# Reshaping a minibinder against a Leisingera plasmid mobilization protein

The binder covers two helices of its target, a plasmid mobilization protein from Leisingera, along with the loop between them. Leucines, alanines and valines run along this surface, bordered by arginines and a few acidic residues.

Target sequence: MTERRTHMVKFRLSETENQQLEQLARQSGFATKAGYLRHAALETGGGDAALAEEIGKLGLAVNALHGRVPASRIGRLAEAVCRLAEALAMRGAAR

The starting minibinder, 92 residues long: SKEDVKFIDVLEDAHKGLKKIAKFPKVKESKKDSRILKEINQIMLEALEDFMEAVDAAGDNSEEAKKLKKRQDKLKKDLEKQQKEFEEAEKQ

Predicted structure:
């Protein structure tokens, strides 16, 4: 038995935004825009944007360690975070 | 000290961020990403160990230092657990 959905969220989209949302829902295997939006917002934290935000936060945290950790260790860490960001950007571009 | 608390605050935030990143399906599906996350986690663990050694050498036994030590120990265990999870993911 699934929980009943009794709340409605309403907002406006431009025609272009609506078309993109429909395409995203289809590509992701969702029957409706609403289903896709719930999944993207609740289960994945906003999809690609949320992932990019988390990587950005990680980079800021790494930079804040500067001066407290040997420079070589910071360099390795910063380079690894950059490689992660690049890998994800490359996969996004290839799609 | 205030600087010691800040270091642990930052490293805890980095750990939480790494944990969130690891849960994304796009990340789980990529061995390259998992290997990079493992590398990041290992460097963070090394940094924490250096920090803990320096703090232990200072010999501060205040109540604040004891609370910070508990945070350090927990964070180390969390990072070690995360490292094992990344190592297991690589075997698959």

The structures and binding effects described here may be plausible, but all are computed rather than measured. Each mutant is built on the incumbent, the best design so far, and compared with it. Residues belong to the binder unless marked as the target's.

## 1. E to F at position 39

This mutant is predicted to engage the target about as strongly as the incumbent. In helix 3, E39 trades a salt bridge with target R83 for phenylalanine packing against target A80, while I40 and M44 lose touch with target L77. Gains and losses may cancel, and the starting design stays.

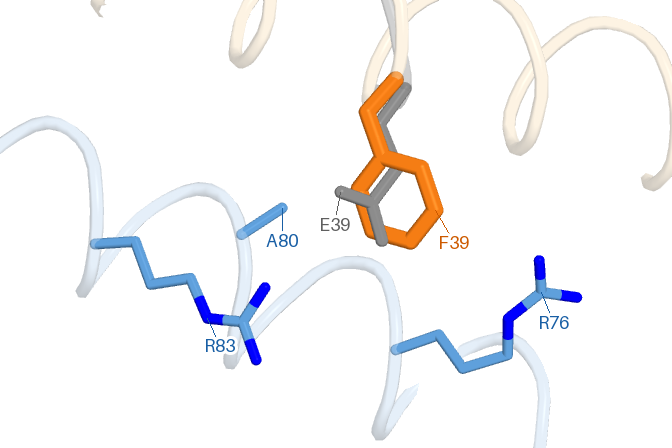
E to F at position 39, with the old side chain gray, the new one orange, and target R76, A80 and R83 blue. Only one of the repeated predictions is pictured each time, with dashes for its possible hydrogen bonds; the text goes by what most predictions agree on, which may be fewer bonds.

## 2. I to F at position 21 and E to G at position 46

Carrying these swaps, the binder is impaired in predicted binding, and both are dropped. In the incumbent, I21 of helix 1 nestles among target L51, E54, I55 and L58, while E46 pairs with target R73 and R76. The mutant cannot be placed reliably, so contacts offer no explanation. Phenylalanine might crowd its site, or glycine might loosen helix 3.

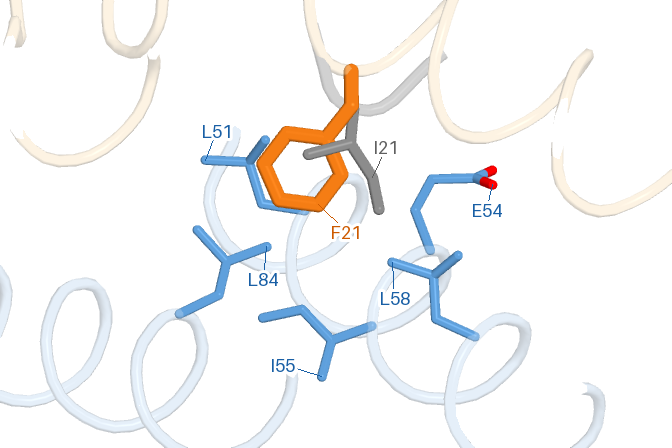
I to F at position 21, among target L51, E54, I55 and L58.

## 3. K to Y at position 20

Under this swap, computed affinity hardly moves. Lysine and tyrosine both lean from helix 1 onto target E54, suggesting that the positive charge adds little. K20 stays.

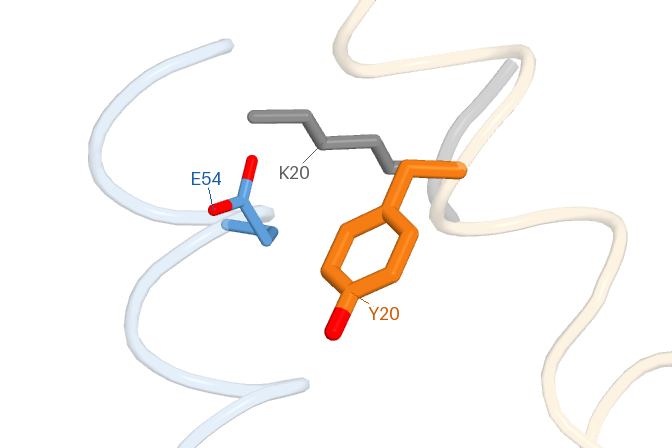
K to Y at position 20, beside target E54.

## 4. E to F at position 46

Predicted affinity is neither gained nor lost. Phenylalanine still lies against target R73 but forfeits the salt bridges to target R73 and R76. Those bridges may be worth little, or the ring may compensate. E46 remains.

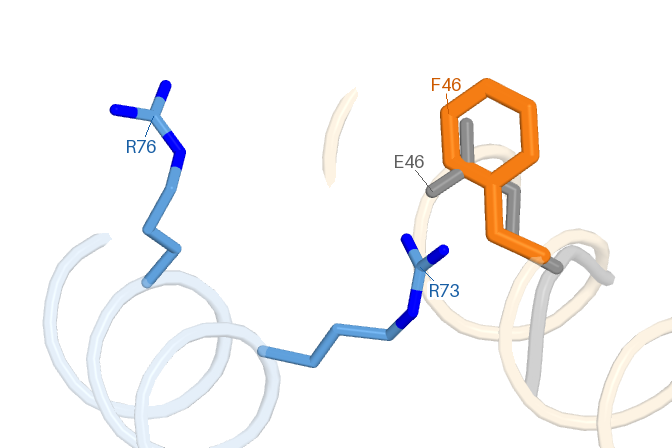
E to F at position 46, near target R73 and R76.

## 5. S to E at position 30

Put simply, this binder is expected to stick much as before. The loop serine only grazes target R91. Glutamate rests against it but forms no salt bridge despite the opposite charge, and is not kept.

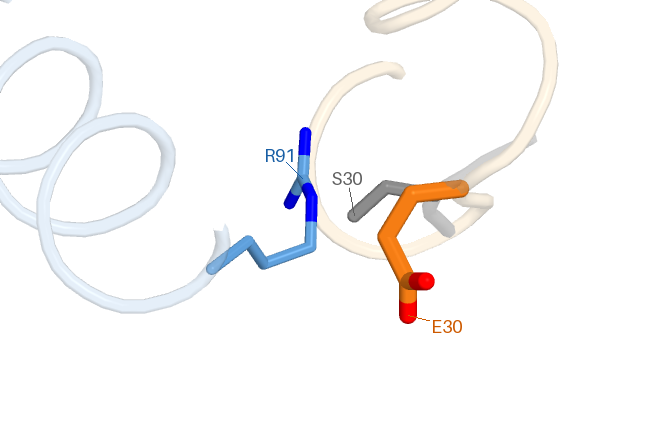
S to E at position 30, beside target R91.

## 6. I to L at position 43

This mutant is predicted to engage the target far more strongly than the incumbent, and replaces it. Isoleucine in helix 3 touches target R73, R76 and L77, whereas leucine lets go of R73. Elsewhere, L11 reaches target L65, A47 shifts from target V69 to R73, and E46 loses its bridge to target R76.

The contacts alone do not explain so large a gain. Leucine branches farther from the backbone and generally suits helices better, so it may help the binder settle.

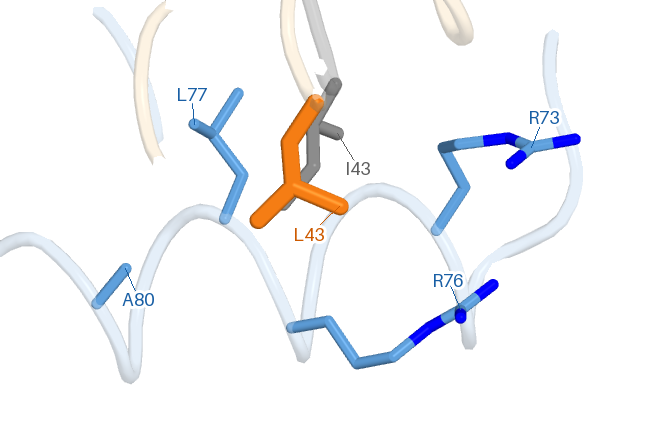
I to L at position 43, with target R73, R76, L77 and A80.

## 7. D to E at position 4 and I to F at position 40

With this pair, modelled binding is impaired, and neither swap is kept. D4 forms a salt bridge with target R68, but the longer E4 finds no lasting partner. F40 retains the isoleucine's contacts with target L77, A80 and V81, adds target L58 and V62, and leaves target L84. Either the missing bridge or a ring wedged into the hydrophobic center could be responsible.

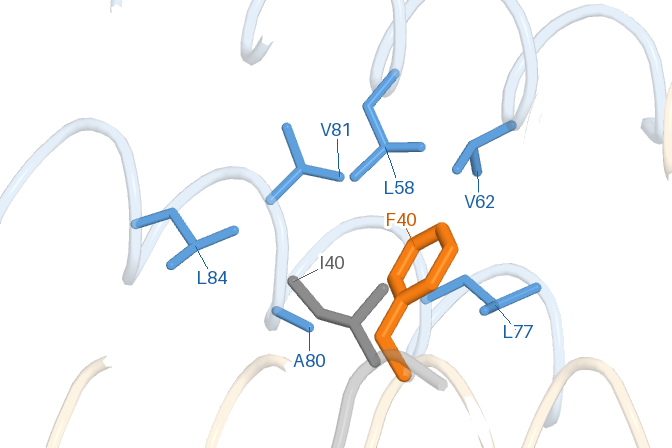
I to F at position 40, among target L58, V62, L77, A80, V81 and L84.

## 8. A to W at position 14

Under this swap, predicted affinity moves sharply downward. The small A14 of helix 1 just brushes target L58 and A61. Tryptophan presses on both, reaches target V62, L65 and L77, and hydrogen-bonds to the backbone of target A61. However, V10 and L11 both lose target L65, suggesting that the bulky ring props their helix away. A14 stays.

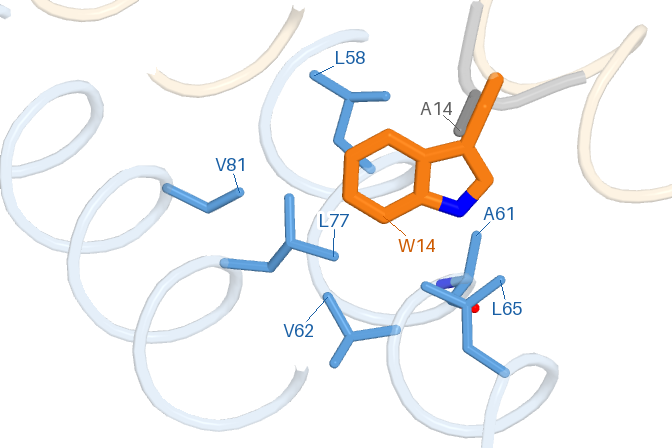
A to W at position 14, facing target L58, A61, V62, L65 and L77.

## 9. D to I at position 33

The swap brings no clear gain or loss in computed affinity. D33 in helix 3 touches target L84 and pairs with target R91. Isoleucine meets target L88 instead, while E29 takes over the salt bridge, perhaps evening the exchange. The incumbent stands.

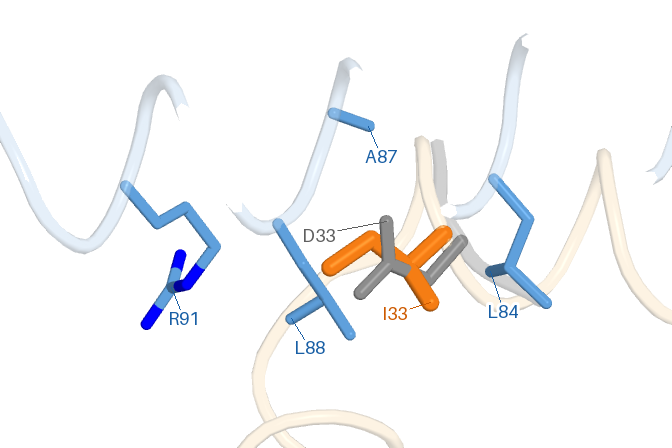
D to I at position 33, near target L84, A87, L88 and R91.

## 10. F to T at position 7 and D to M at position 33

Together, these swaps are predicted to make the binder stick more tightly, and both carry forward. F7 lies against target L65 and V69, which threonine only skims. M33 gives up the bridge to target R91 but spans target L84 and L88, and A54 gains a backbone hydrogen bond with target R68. Flexible, nonpolar methionine plausibly suits those leucines, though neither swap is tested alone.

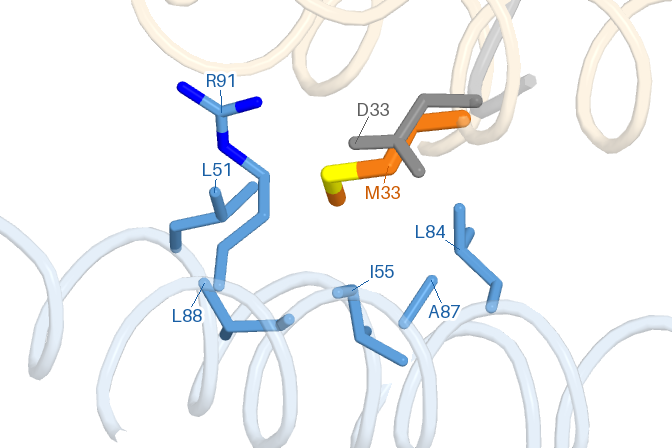
D to M at position 33, with target L84, A87, L88 and R91.

## 11. I to W at position 40 and A to Y at position 47

In the model, this mutant engages the target far less strongly than the incumbent, and is discarded. I40 sits against target L58, A80, V81 and L84. Tryptophan leaves the last of these and adds target V62 and L77, hydrogen-bonding to the latter's backbone. Y47 replaces alanine's faint contacts with packing against target L65, V69, R73, I74 and L77, while F51 loses target R68. Two large rings on one face of helix 3 probably overfill the interface.

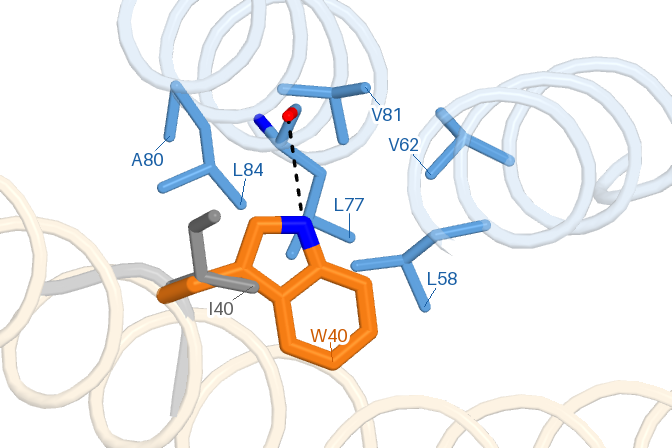
I to W at position 40, among target L58, V62, L77, A80, V81 and L84.

## 12. F to I at position 24 and I to W at position 36

Carrying these swaps, the binder is severely impaired in predicted binding, so the incumbent holds. The loop residue F24 covers target A50, L51 and E54, of which isoleucine keeps only L51. W36 adds target A80 to its existing partners, target R83 and L84. Meanwhile I21 loses target L58, and E3 replaces D4 in pairing with target R68. Lost coverage at 24, excess bulk at 36, or both may be the cause.

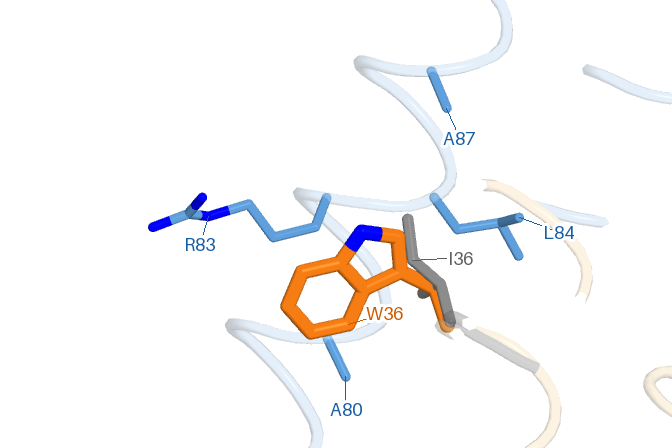
I to W at position 36, beside target A80, R83, L84 and A87.

## 13. V to I at position 10 and K to A at position 26

Under this pair, computed affinity moves upward, making the mutant the incumbent. I10 keeps valine's hold on target A61, A64 and L65 and extends to target R68. That arginine also gains contacts with E3 and K6 as D4 lets go. In helix 2, A26 sheds lysine's salt bridge to target D48 and rests against target R91. Slightly fuller packing at 10 may help, but the credit cannot be divided.

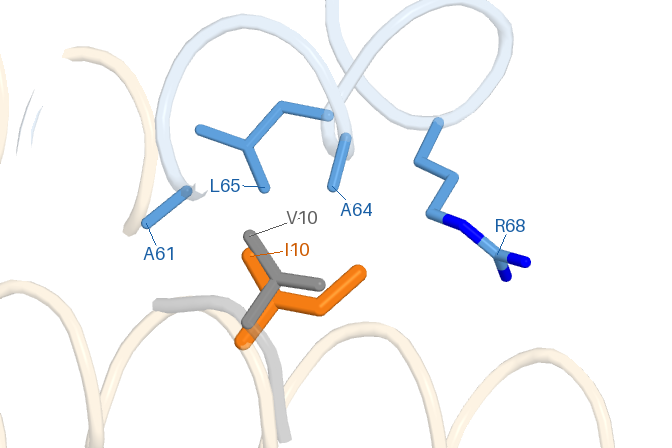
V to I at position 10, with target A61, A64, L65 and R68.

## 14. I to Q at position 8 and M to L at position 44

As a result of these swaps, predicted affinity is neither gained nor lost. Neither residue at position 8 touches the target consistently. L44 meets target L77 more fully than methionine does, while K6 slips off target R68, possibly offsetting that. Both swaps are left behind.

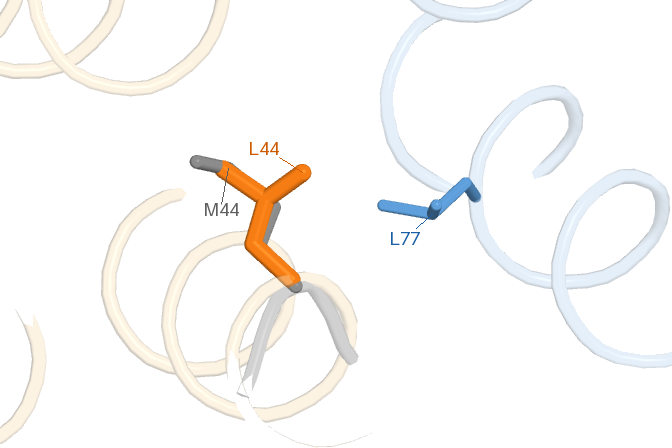
M to L at position 44, beside target L77.

## 15. L to S at position 37

This binder is expected to stick about as tightly as before. Serine largely gives up leucine's contact with target L84, but I40 now touches that residue and may cover the loss. L37 stays.

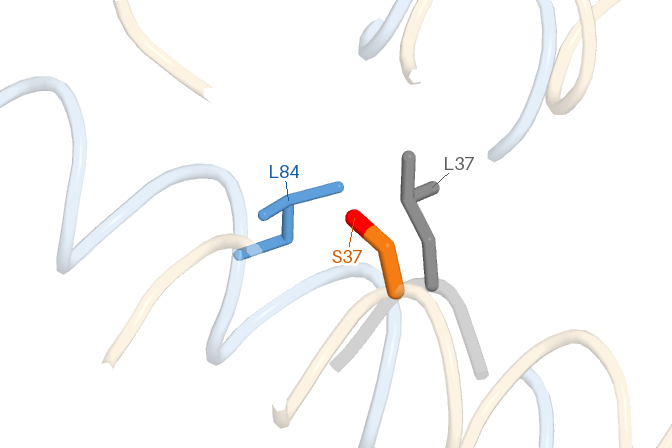
L to S at position 37, near target L84.

## 16. D to S at position 50

The mutant is predicted to engage the target about as strongly as the incumbent, which remains. Serine preserves aspartate's contact with target P70 but loses the salt bridge to target R73, suggesting that this charge pair contributes little.

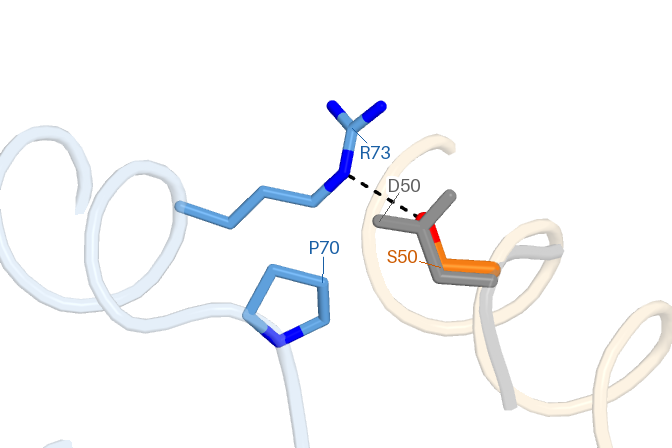
D to S at position 50, near target P70 and R73.

## 17. I to T at position 8 and L to V at position 18

Carrying this pair, the binder is essentially unchanged in modelled binding. Position 8 again has no steady partner. V18 touches target L58, unlike the leucine it replaces, while helix 3 gains some contacts and loses others. The rearrangement seems to balance out, and neither swap is adopted.

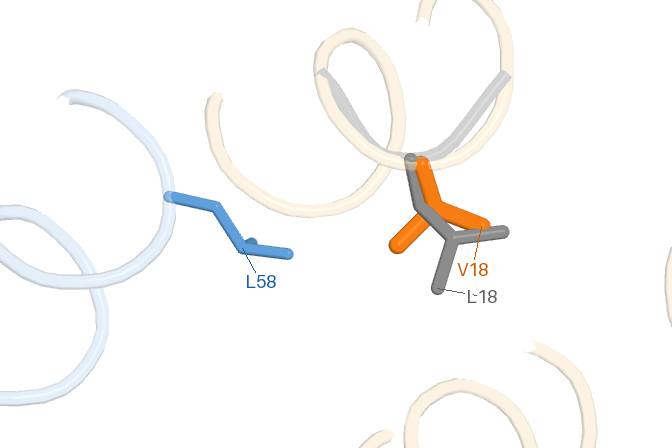
L to V at position 18, beside target L58.

## 18. P to A at position 25

Under this swap, predicted affinity stays about level. P25 in helix 2 only grazes target T44 and alanine makes no lasting contact, so little appears to be at stake. Proline remains.

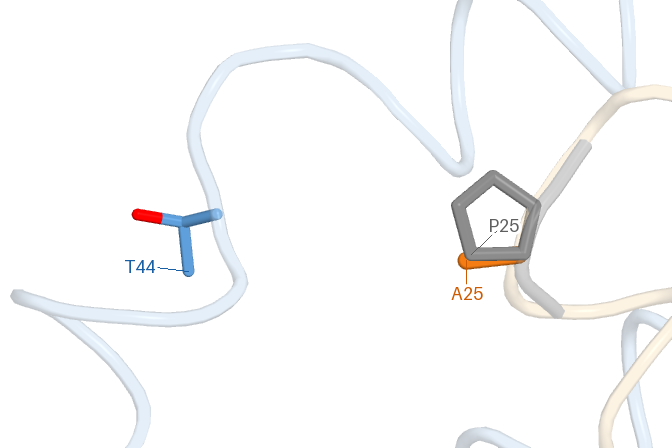
P to A at position 25, near target T44.

## What this target wants from a binder

The best design is mutant 13, predicted to bind far better than the start, with a confidently modelled interface. It carries F to T at position 7, V to I at position 10, K to A at position 26, D to M at position 33 and I to L at position 43.

Its sequence: SKEDVKTIDILEDAHKGLKKIAKFPAVKESKKMSRILKEINQLMLEALEDFMEAVDAAGDNSEEAKKLKKRQDKLKKDLEKQQKEFEEAEKQ

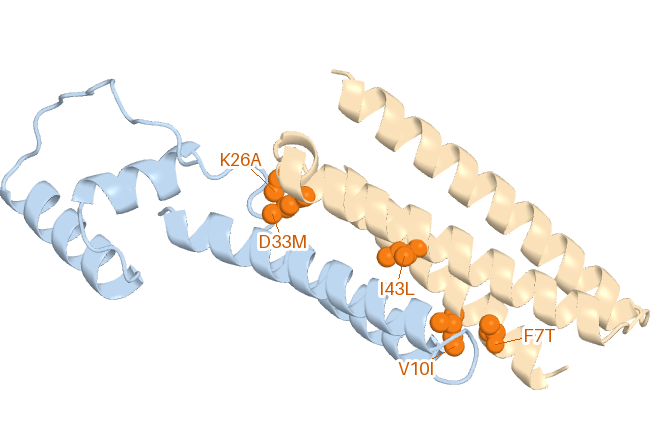
The final complex, with the target pale blue, the binder pale orange and side chains that differ from the start as orange spheres.

The predictions favor medium-sized nonpolar side chains along the target's hydrophobic surface. I10, L11 and I21, with the ring of F24, cover one target helix, while M33, I36, I40 and L43 line the other. Leucine at 43 is the only gain traced to a single swap. Methionine at 33 is favored together with threonine at 7, and isoleucine at 10 together with alanine at 26.

Acidic residues meet the bordering arginines, but the salt bridges from 39, 46 and 50 can each be exchanged at little predicted cost. The main thing to avoid appears to be extra aromatic bulk in the center: tryptophan at 14 is strongly disfavored on its own, and every double mutant placing a ring at 21, 36, 40 or 47 ranks lower. On this surface, the predictions favor side chains that fit the available space over those that simply touch more of the target.